The target is an orphan protein from Shewanella: MNEQQMQLTLLARLEPGCLGPDGLSHIAAFCALAQRSVQALAPGVCQWRLEPRLDKTLPELEFSIANRQLSREQADRYLELFDLEIDSLEERFHTKIAQLINQFLARQG

The starting binder is a nanobody, numbered sequentially along its chain: QVQLVESGGGLVQPGGSLRLSCAASGFTLDNYIVAWFRQAPGKEREGVSWLDVKDGSKTYVDSVKDRFTISRHNANNTVYLQMNMLKPEDTAIYYCAAIDMGRIPNSPTLDYYWGQGTQVTVSS

Folding the sequences together gives this model.
């Protein structure tokens, strides 16, 4: 048994266009790198997974615990057990992703 | 009335043991995950141990693994946390929560019950 089974999993999908006109060719590698970087957000509580958003019918953010899908409200209620809020956590996530995107674009430059 | 009540906290010397109880009244724990959390002054609340009451699976954070045991006694609707080899860093208020994971598709929110907490102090 390990604590990862009771972590809140956040599956975030990133649009390739965030990496510029050639984003489709880079987005998978970017997601892998960014996923490792964002694990520092709420460590021990959240498990972040990042993937490209290649199907626009799929949501940008999904939540689960122990293989059970949660709504955003249910995820927020779970986070309250740890004195966390989903809106604040998501803001920190987007800030970090924006920083990583800017670093990527500067290197392409 | 629906209620979770923790008990069994106290003052103990390093190396000692305590058994915490989480007793449910007004509902049964059968389809719940029962979790123990702890919070020391000035620190974030952290999970300690989880029990899926339905299937019996148990989870522990690494810092308490092999020292703490979560268990259930079916006849009295109570979940226990046996804490052995206690250390000063285990000092905290311990809370139990009962989380209704069985109704997730049918509920607009995540329902849980939360106790008032019991103080555990490990000091020489």

All structures and effects on binding described here are computed predictions, presumably reasonable guesses but never measured.

## Trial 1

A97Y and Y112L, both in the binder's CDR3 loop, are strongly disfavored by the calculation relative to the starting design. Originally, A97 just grazes target L81, while Y112 lies against target R77 and L81 and hydrogen-bonds to target E80. The variant has no reliable placement, so its new contacts cannot be read, and this trial alone cannot divide the blame. The starting design remains the incumbent, the best design so far.

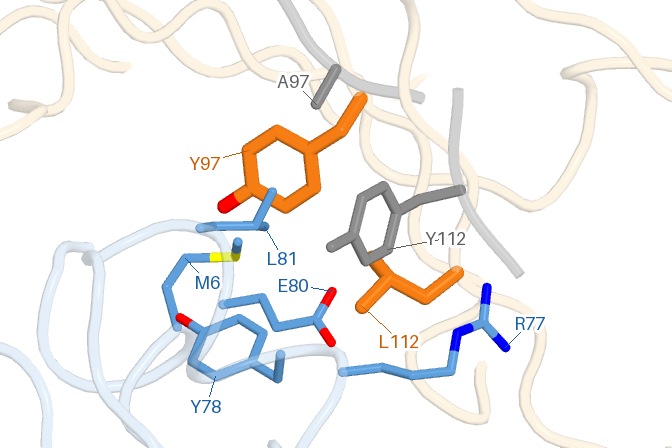
A97Y and Y112L near target R77, E80 and L81, with old side chains gray, new ones orange and target residues blue. Dashes in these pictures mark polar contacts in a single prediction; the text goes by what most predictions agree on, which may be fewer bonds.

## Trial 2

With Y112S alone, predicted affinity falls sharply. Serine keeps a hydroxyl but lacks the ring that covers target R77 and L81, and it is probably too short to reach target E80. No dependable complex emerges, which suggests that a hydroxyl is of little use here without tyrosine's reach and surface.

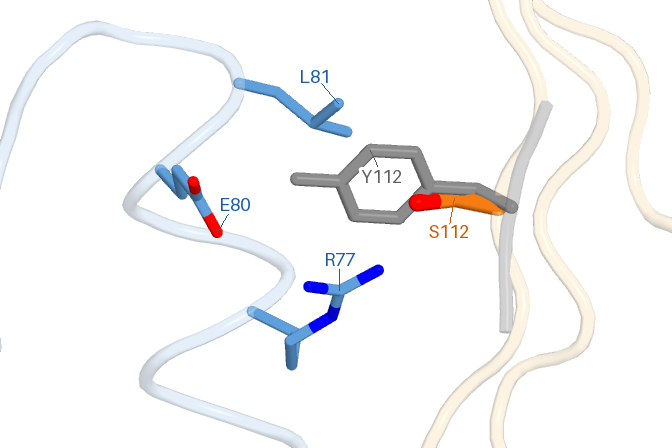
Y112S beside target R77, E80 and L81.

## Trial 3

Y112L, now by itself, is disfavored by the calculation, and the docking is again uncertain. Leucine is hydrophobic, but offers neither tyrosine's flat face nor its hydrogen bond. The loss is smaller than in trial 1, implying that A97Y adds a penalty in that pairing.

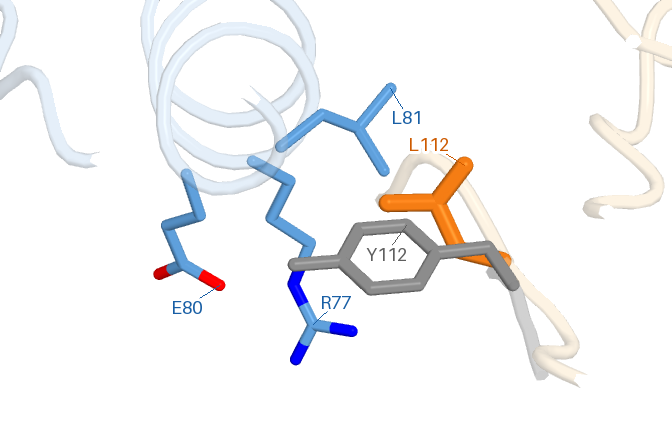
Y112L beside target R77, E80 and L81.

## Trial 4

S107G leaves predicted affinity essentially unchanged. Binder S107 hydrogen-bonds to target Q74 through its backbone, whereas glycine only brushes that residue. Elsewhere, binder W50 gains contact with target Q5 and I65, while binder I33 loses target M6. These changes may offset one another, and the substitution is not kept.

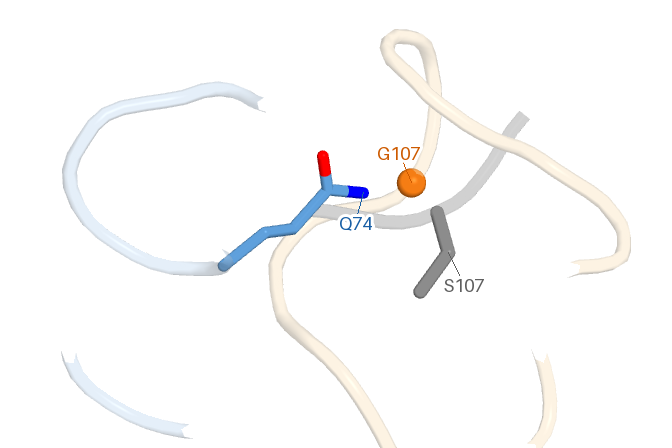
S107G next to target Q74.

## Trial 5

M101D, I104Y and Y112D together bring a steep fall in predicted affinity. In the incumbent, M101 rests on target I65 and R68, I104 on target L70, and Y112 on target R77 and L81. The variant cannot be placed with confidence. Burying aspartates against nonpolar surface is generally costly, although losing Y112 might suffice to explain the result.

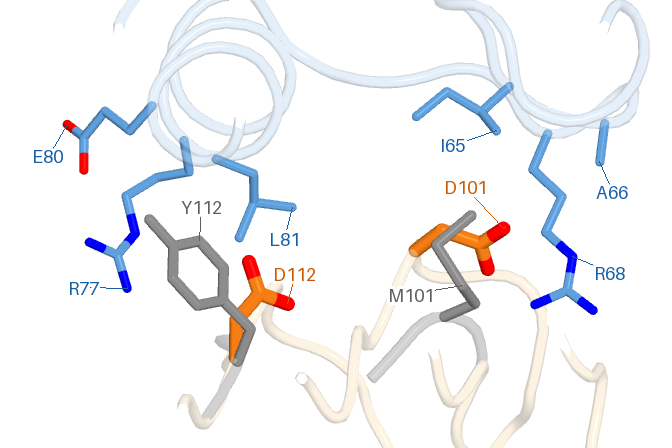
M101D and Y112D laid onto the incumbent's pose, with target I65, R68, R77 and L81.

## Trial 6

The pair I99Y and Y112E is heavily disfavored by the calculation. Both original side chains touch target L81, and no trustworthy arrangement is found without them. Glutamate might seem a natural partner for target R77, but any attraction apparently fails to make up for what is lost. The effect of I99Y cannot be separated out.

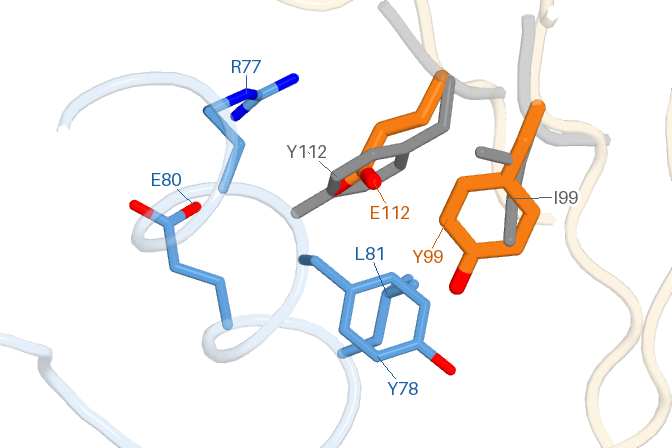
I99Y and Y112E laid onto the incumbent's pose, with target R77, Y78, E80 and L81.

## Trial 7

L110K sends predicted affinity far below the incumbent's. Binder L110 nestles among Q74, R77 and Y78 on a target helix, and its backbone hydrogen-bonds to that arginine. Lysine would bring a positive charge into this snug site, next to another positive charge. That is a plausible cause, though the variant's geometry is too uncertain to confirm it.

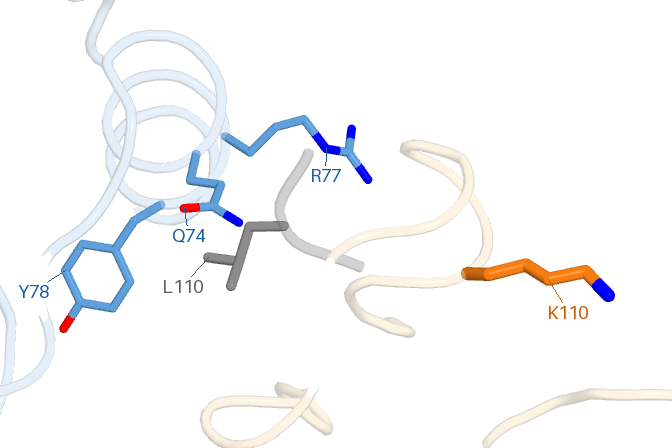
L110K laid onto the incumbent's pose, among target Q74, R77 and Y78.

## Trial 8

With I104L and P105E in CDR3, predicted affinity rises. Binder L104 keeps isoleucine's contact with target L70, adds target R68, and makes a backbone hydrogen bond to target Q74. Where binder P105 has no consistent partner, E105 forms a salt bridge with target R68.

Arginine offers both a hydrocarbon stalk and a charged tip, so a leucine and a glutamate can complement it together. Either substitution, or both, could account for the gain. Both pass into the new incumbent.

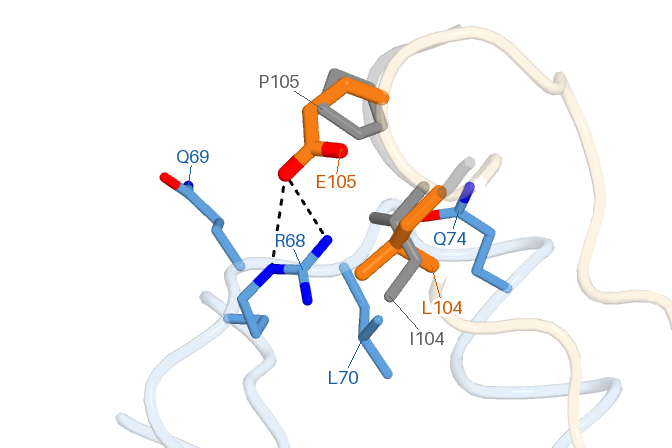
I104L and P105E with target R68, Q69, L70 and Q74.

## Trial 9

I33L, in CDR1, is favored by the calculation. Isoleucine touches target M6, and leucine reaches target I65 as well. The two are isomers, but leucine branches farther from the backbone, which may help it span these nonpolar residues.

Other binder positions respond too: framework G47 gains a backbone-to-backbone hydrogen bond with target G44, and W50 gains contact with target Q7 and a hydrogen bond to target Y78. The benefit may therefore reflect better seating of this whole face. L33 joins the incumbent.

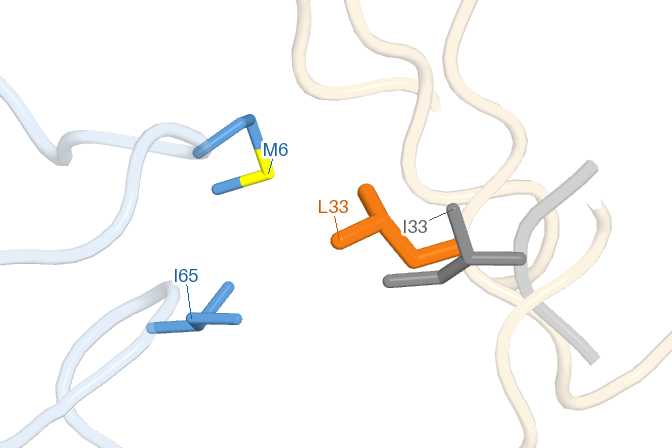
I33L with target M6 and I65.

## Trial 10

Y112R causes a large fall in predicted affinity. In the current incumbent, Y112 still covers target R77 and L81, but now hydrogen-bonds to the backbone and side chain of that arginine. The variant finds no convincing fit. Arginine has ample length, yet it lacks the aromatic ring and would probably be repelled by target R77.

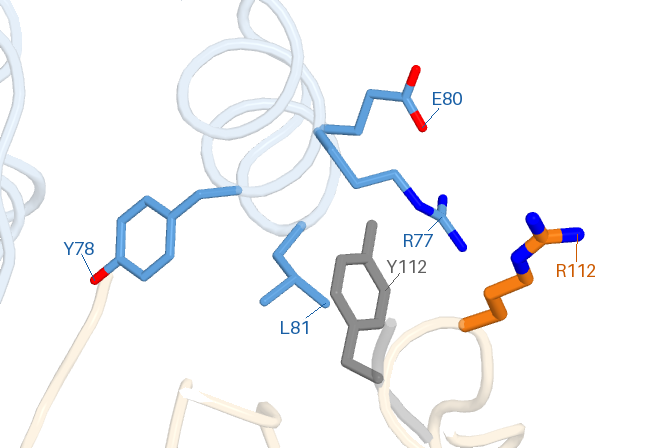
Y112R laid onto the incumbent's pose, near target R77, Y78, E80 and L81.

## Trial 11

D55N and K58T in CDR2, together with N106T in CDR3, are favored by the calculation. Before and after, binder position 55 only skims target Q4, position 58 only skims target M6, and position 106 has no lasting contact. Binder M101 even loses its packing against target R68. The contacts do not explain the gain, and no single substitution can be credited. All three are carried forward.

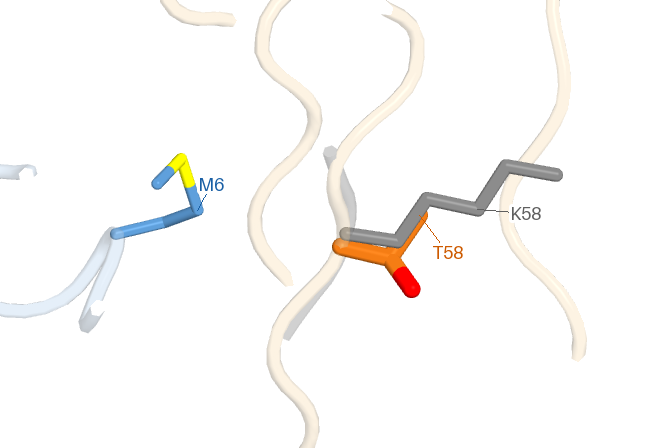
K58T near target M6.

## Trial 12

A97V is about neutral in the calculation. Binder A97 now sits against target L81, and valine, although larger, touches it less. Among the accompanying changes, binder W50 trades target Q7 for F82, binder R45 gains a hydrogen bond to the backbone of target E80, and binder G47 loses its bond to target G44. The interface seems to accommodate valine without profit, so the incumbent keeps alanine.

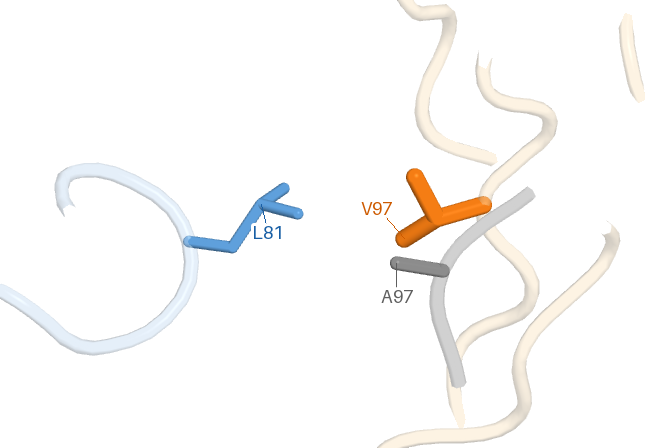
A97V next to target L81.

## Trial 13

When L33R, L104G and P108L are combined, predicted affinity falls a long way. The incumbent's L33 contacts target M6 and I65, its L104 contacts target R68 and L70, and its P108 lies at the fringe of target S71, E73 and Q74. No credible pose remains. Adding charge at one nonpolar patch and removing a side chain from another could both hurt, but their shares are unknown.

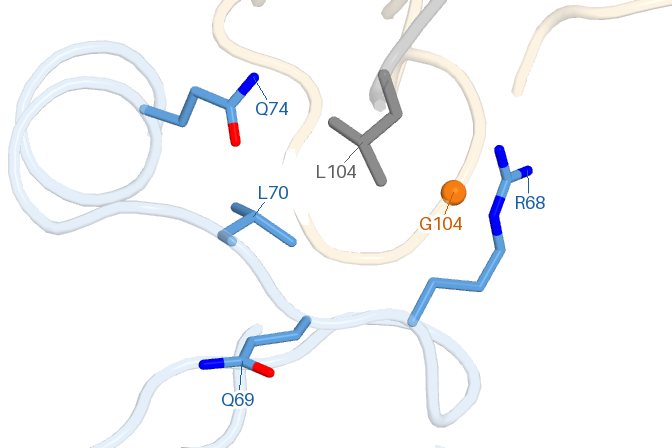
L104G laid onto the incumbent's pose, with target R68, L70 and Q74.

## Trial 14

N55H, A97M and L104Q are strongly disfavored by the calculation, and the binder shifts on the target. Its Q104 retains only a glancing contact with target R68, losing leucine's contact with target L70 and backbone bond to target Q74. Binder M97 scarcely meets target L81, and H55 has no regular partner.

In the binder's framework, R45 and G47 lose hydrogen bonds to target L81 and G44, respectively. Extra bulk at 97 or polarity at 104 may unseat the binder, spreading the cost beyond the substituted sites.

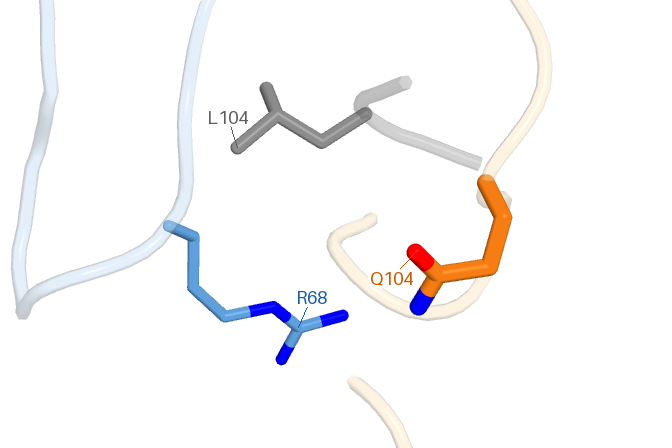
L104Q near target R68, with the old binder laid onto the new pose.

## Trial 15

With A97R and S107T, predicted affinity falls steeply. The incumbent's A97 contacts target L81, and its S107 backbone bonds to target Q74, but the variant's placement is unresolved. A long, charged side chain in alanine's small space is the likelier culprit, although threonine's branching could also disturb the loop.

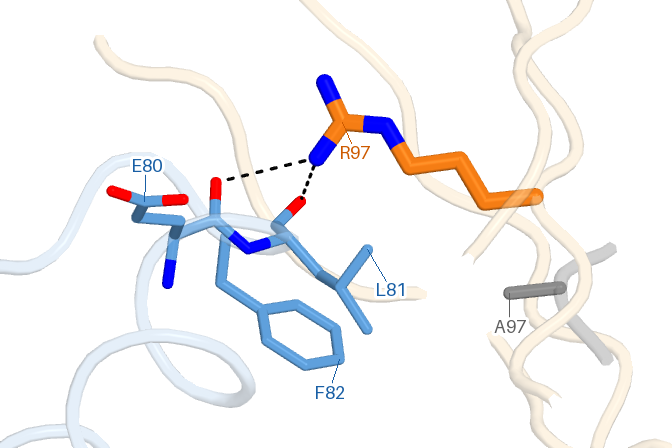
A97R beside target E80, L81 and F82.

## Trial 16

W50Q, in CDR2, is disfavored by the calculation. Tryptophan lies against target M6 and Q7 and hydrogen-bonds to target Y78, while glutamine manages only a faint contact with target Q7. Target M6 also loses its packing with binder L33 and S57 and its backbone hydrogen bond with binder T59. The broad indole ring thus appears to hold this target loop where its neighbors can use it. W50 stays.

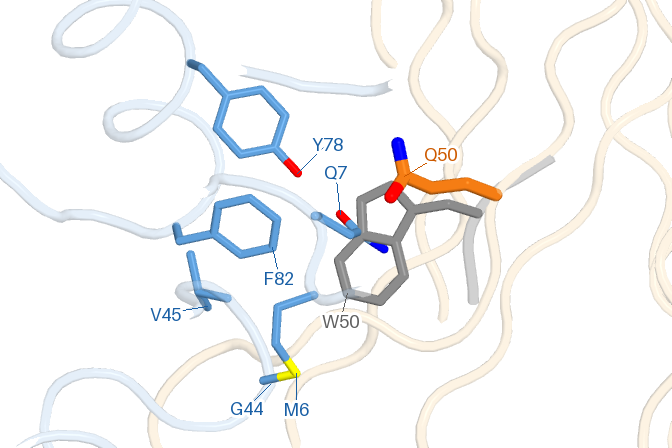
W50Q among target M6, Q7, Y78 and F82.

## Trial 17

L33I and Y112N together produce a large fall in predicted affinity, with no secure binding arrangement. The first reverses the substitution that brought binder position 33 to target I65. The second puts a short amide in place of the ring covering target R77 and L81. Earlier single substitutions suggest that both contribute, and the incumbent stands.

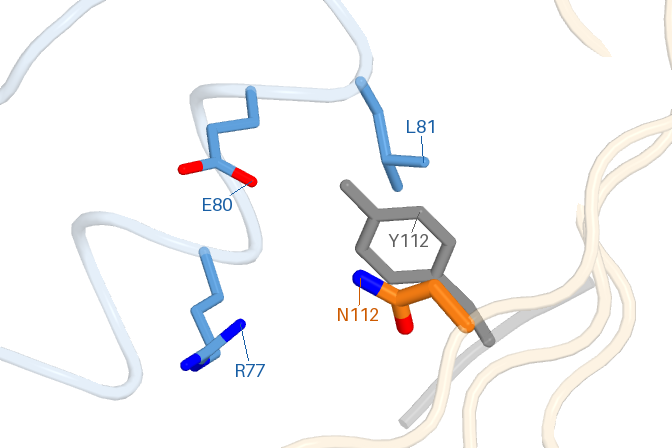
Y112N beside target R77, E80 and L81.

## The resulting design

The overall best is the incumbent from trial 11, carrying I33L, D55N, K58T, I104L, P105E and N106T. The calculation favors it greatly over the start and models its interface with confidence.

Its sequence is: QVQLVESGGGLVQPGGSLRLSCAASGFTLDNYLVAWFRQAPGKEREGVSWLDVKNGSTTYVDSVKDRFTISRHNANNTVYLQMNMLKPEDTAIYYCAAIDMGRLETSPTLDYYWGQGTQVTVSS

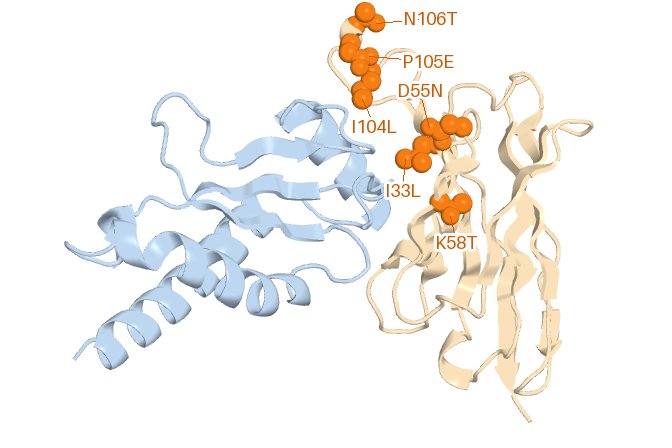
The whole final complex, with the target pale blue, the binder pale orange and side chains that differ from the start as orange spheres.

## What this target wants

The predictions favor nonpolar cover for the target helix bearing R77, Y78, L81 and F82, supplied by binder F37, A97, I99, L110, Y112 and W114. Tyrosine at 112 is the clearest preference, since every variant lacking it is disfavored. Position 110 prefers leucine to lysine. Position 97 seems best kept small: valine is tolerated, while larger residues, tried only in combinations, fare badly.

Around target M6 and I65, the calculation favors leucine at binder position 33 and tryptophan at 50. Around target R68 and L70, it favors leucine at 104 paired with glutamate at 105. Salt bridges from binder E105 to target R68 and from binder R45 to target D83 accompany this packing, as do hydrogen bonds from the CDR3 backbone to target R68, Q74 and R77. Binder N55, T58 and T106 are favored as a group, for no evident structural reason.

The predictions argue against shrinking the aromatic side chains or putting charge into the nonpolar contacts, even when an opposite charge lies nearby. They favor keeping that core hydrophobic, refining its shape, and placing charged partners at its edges.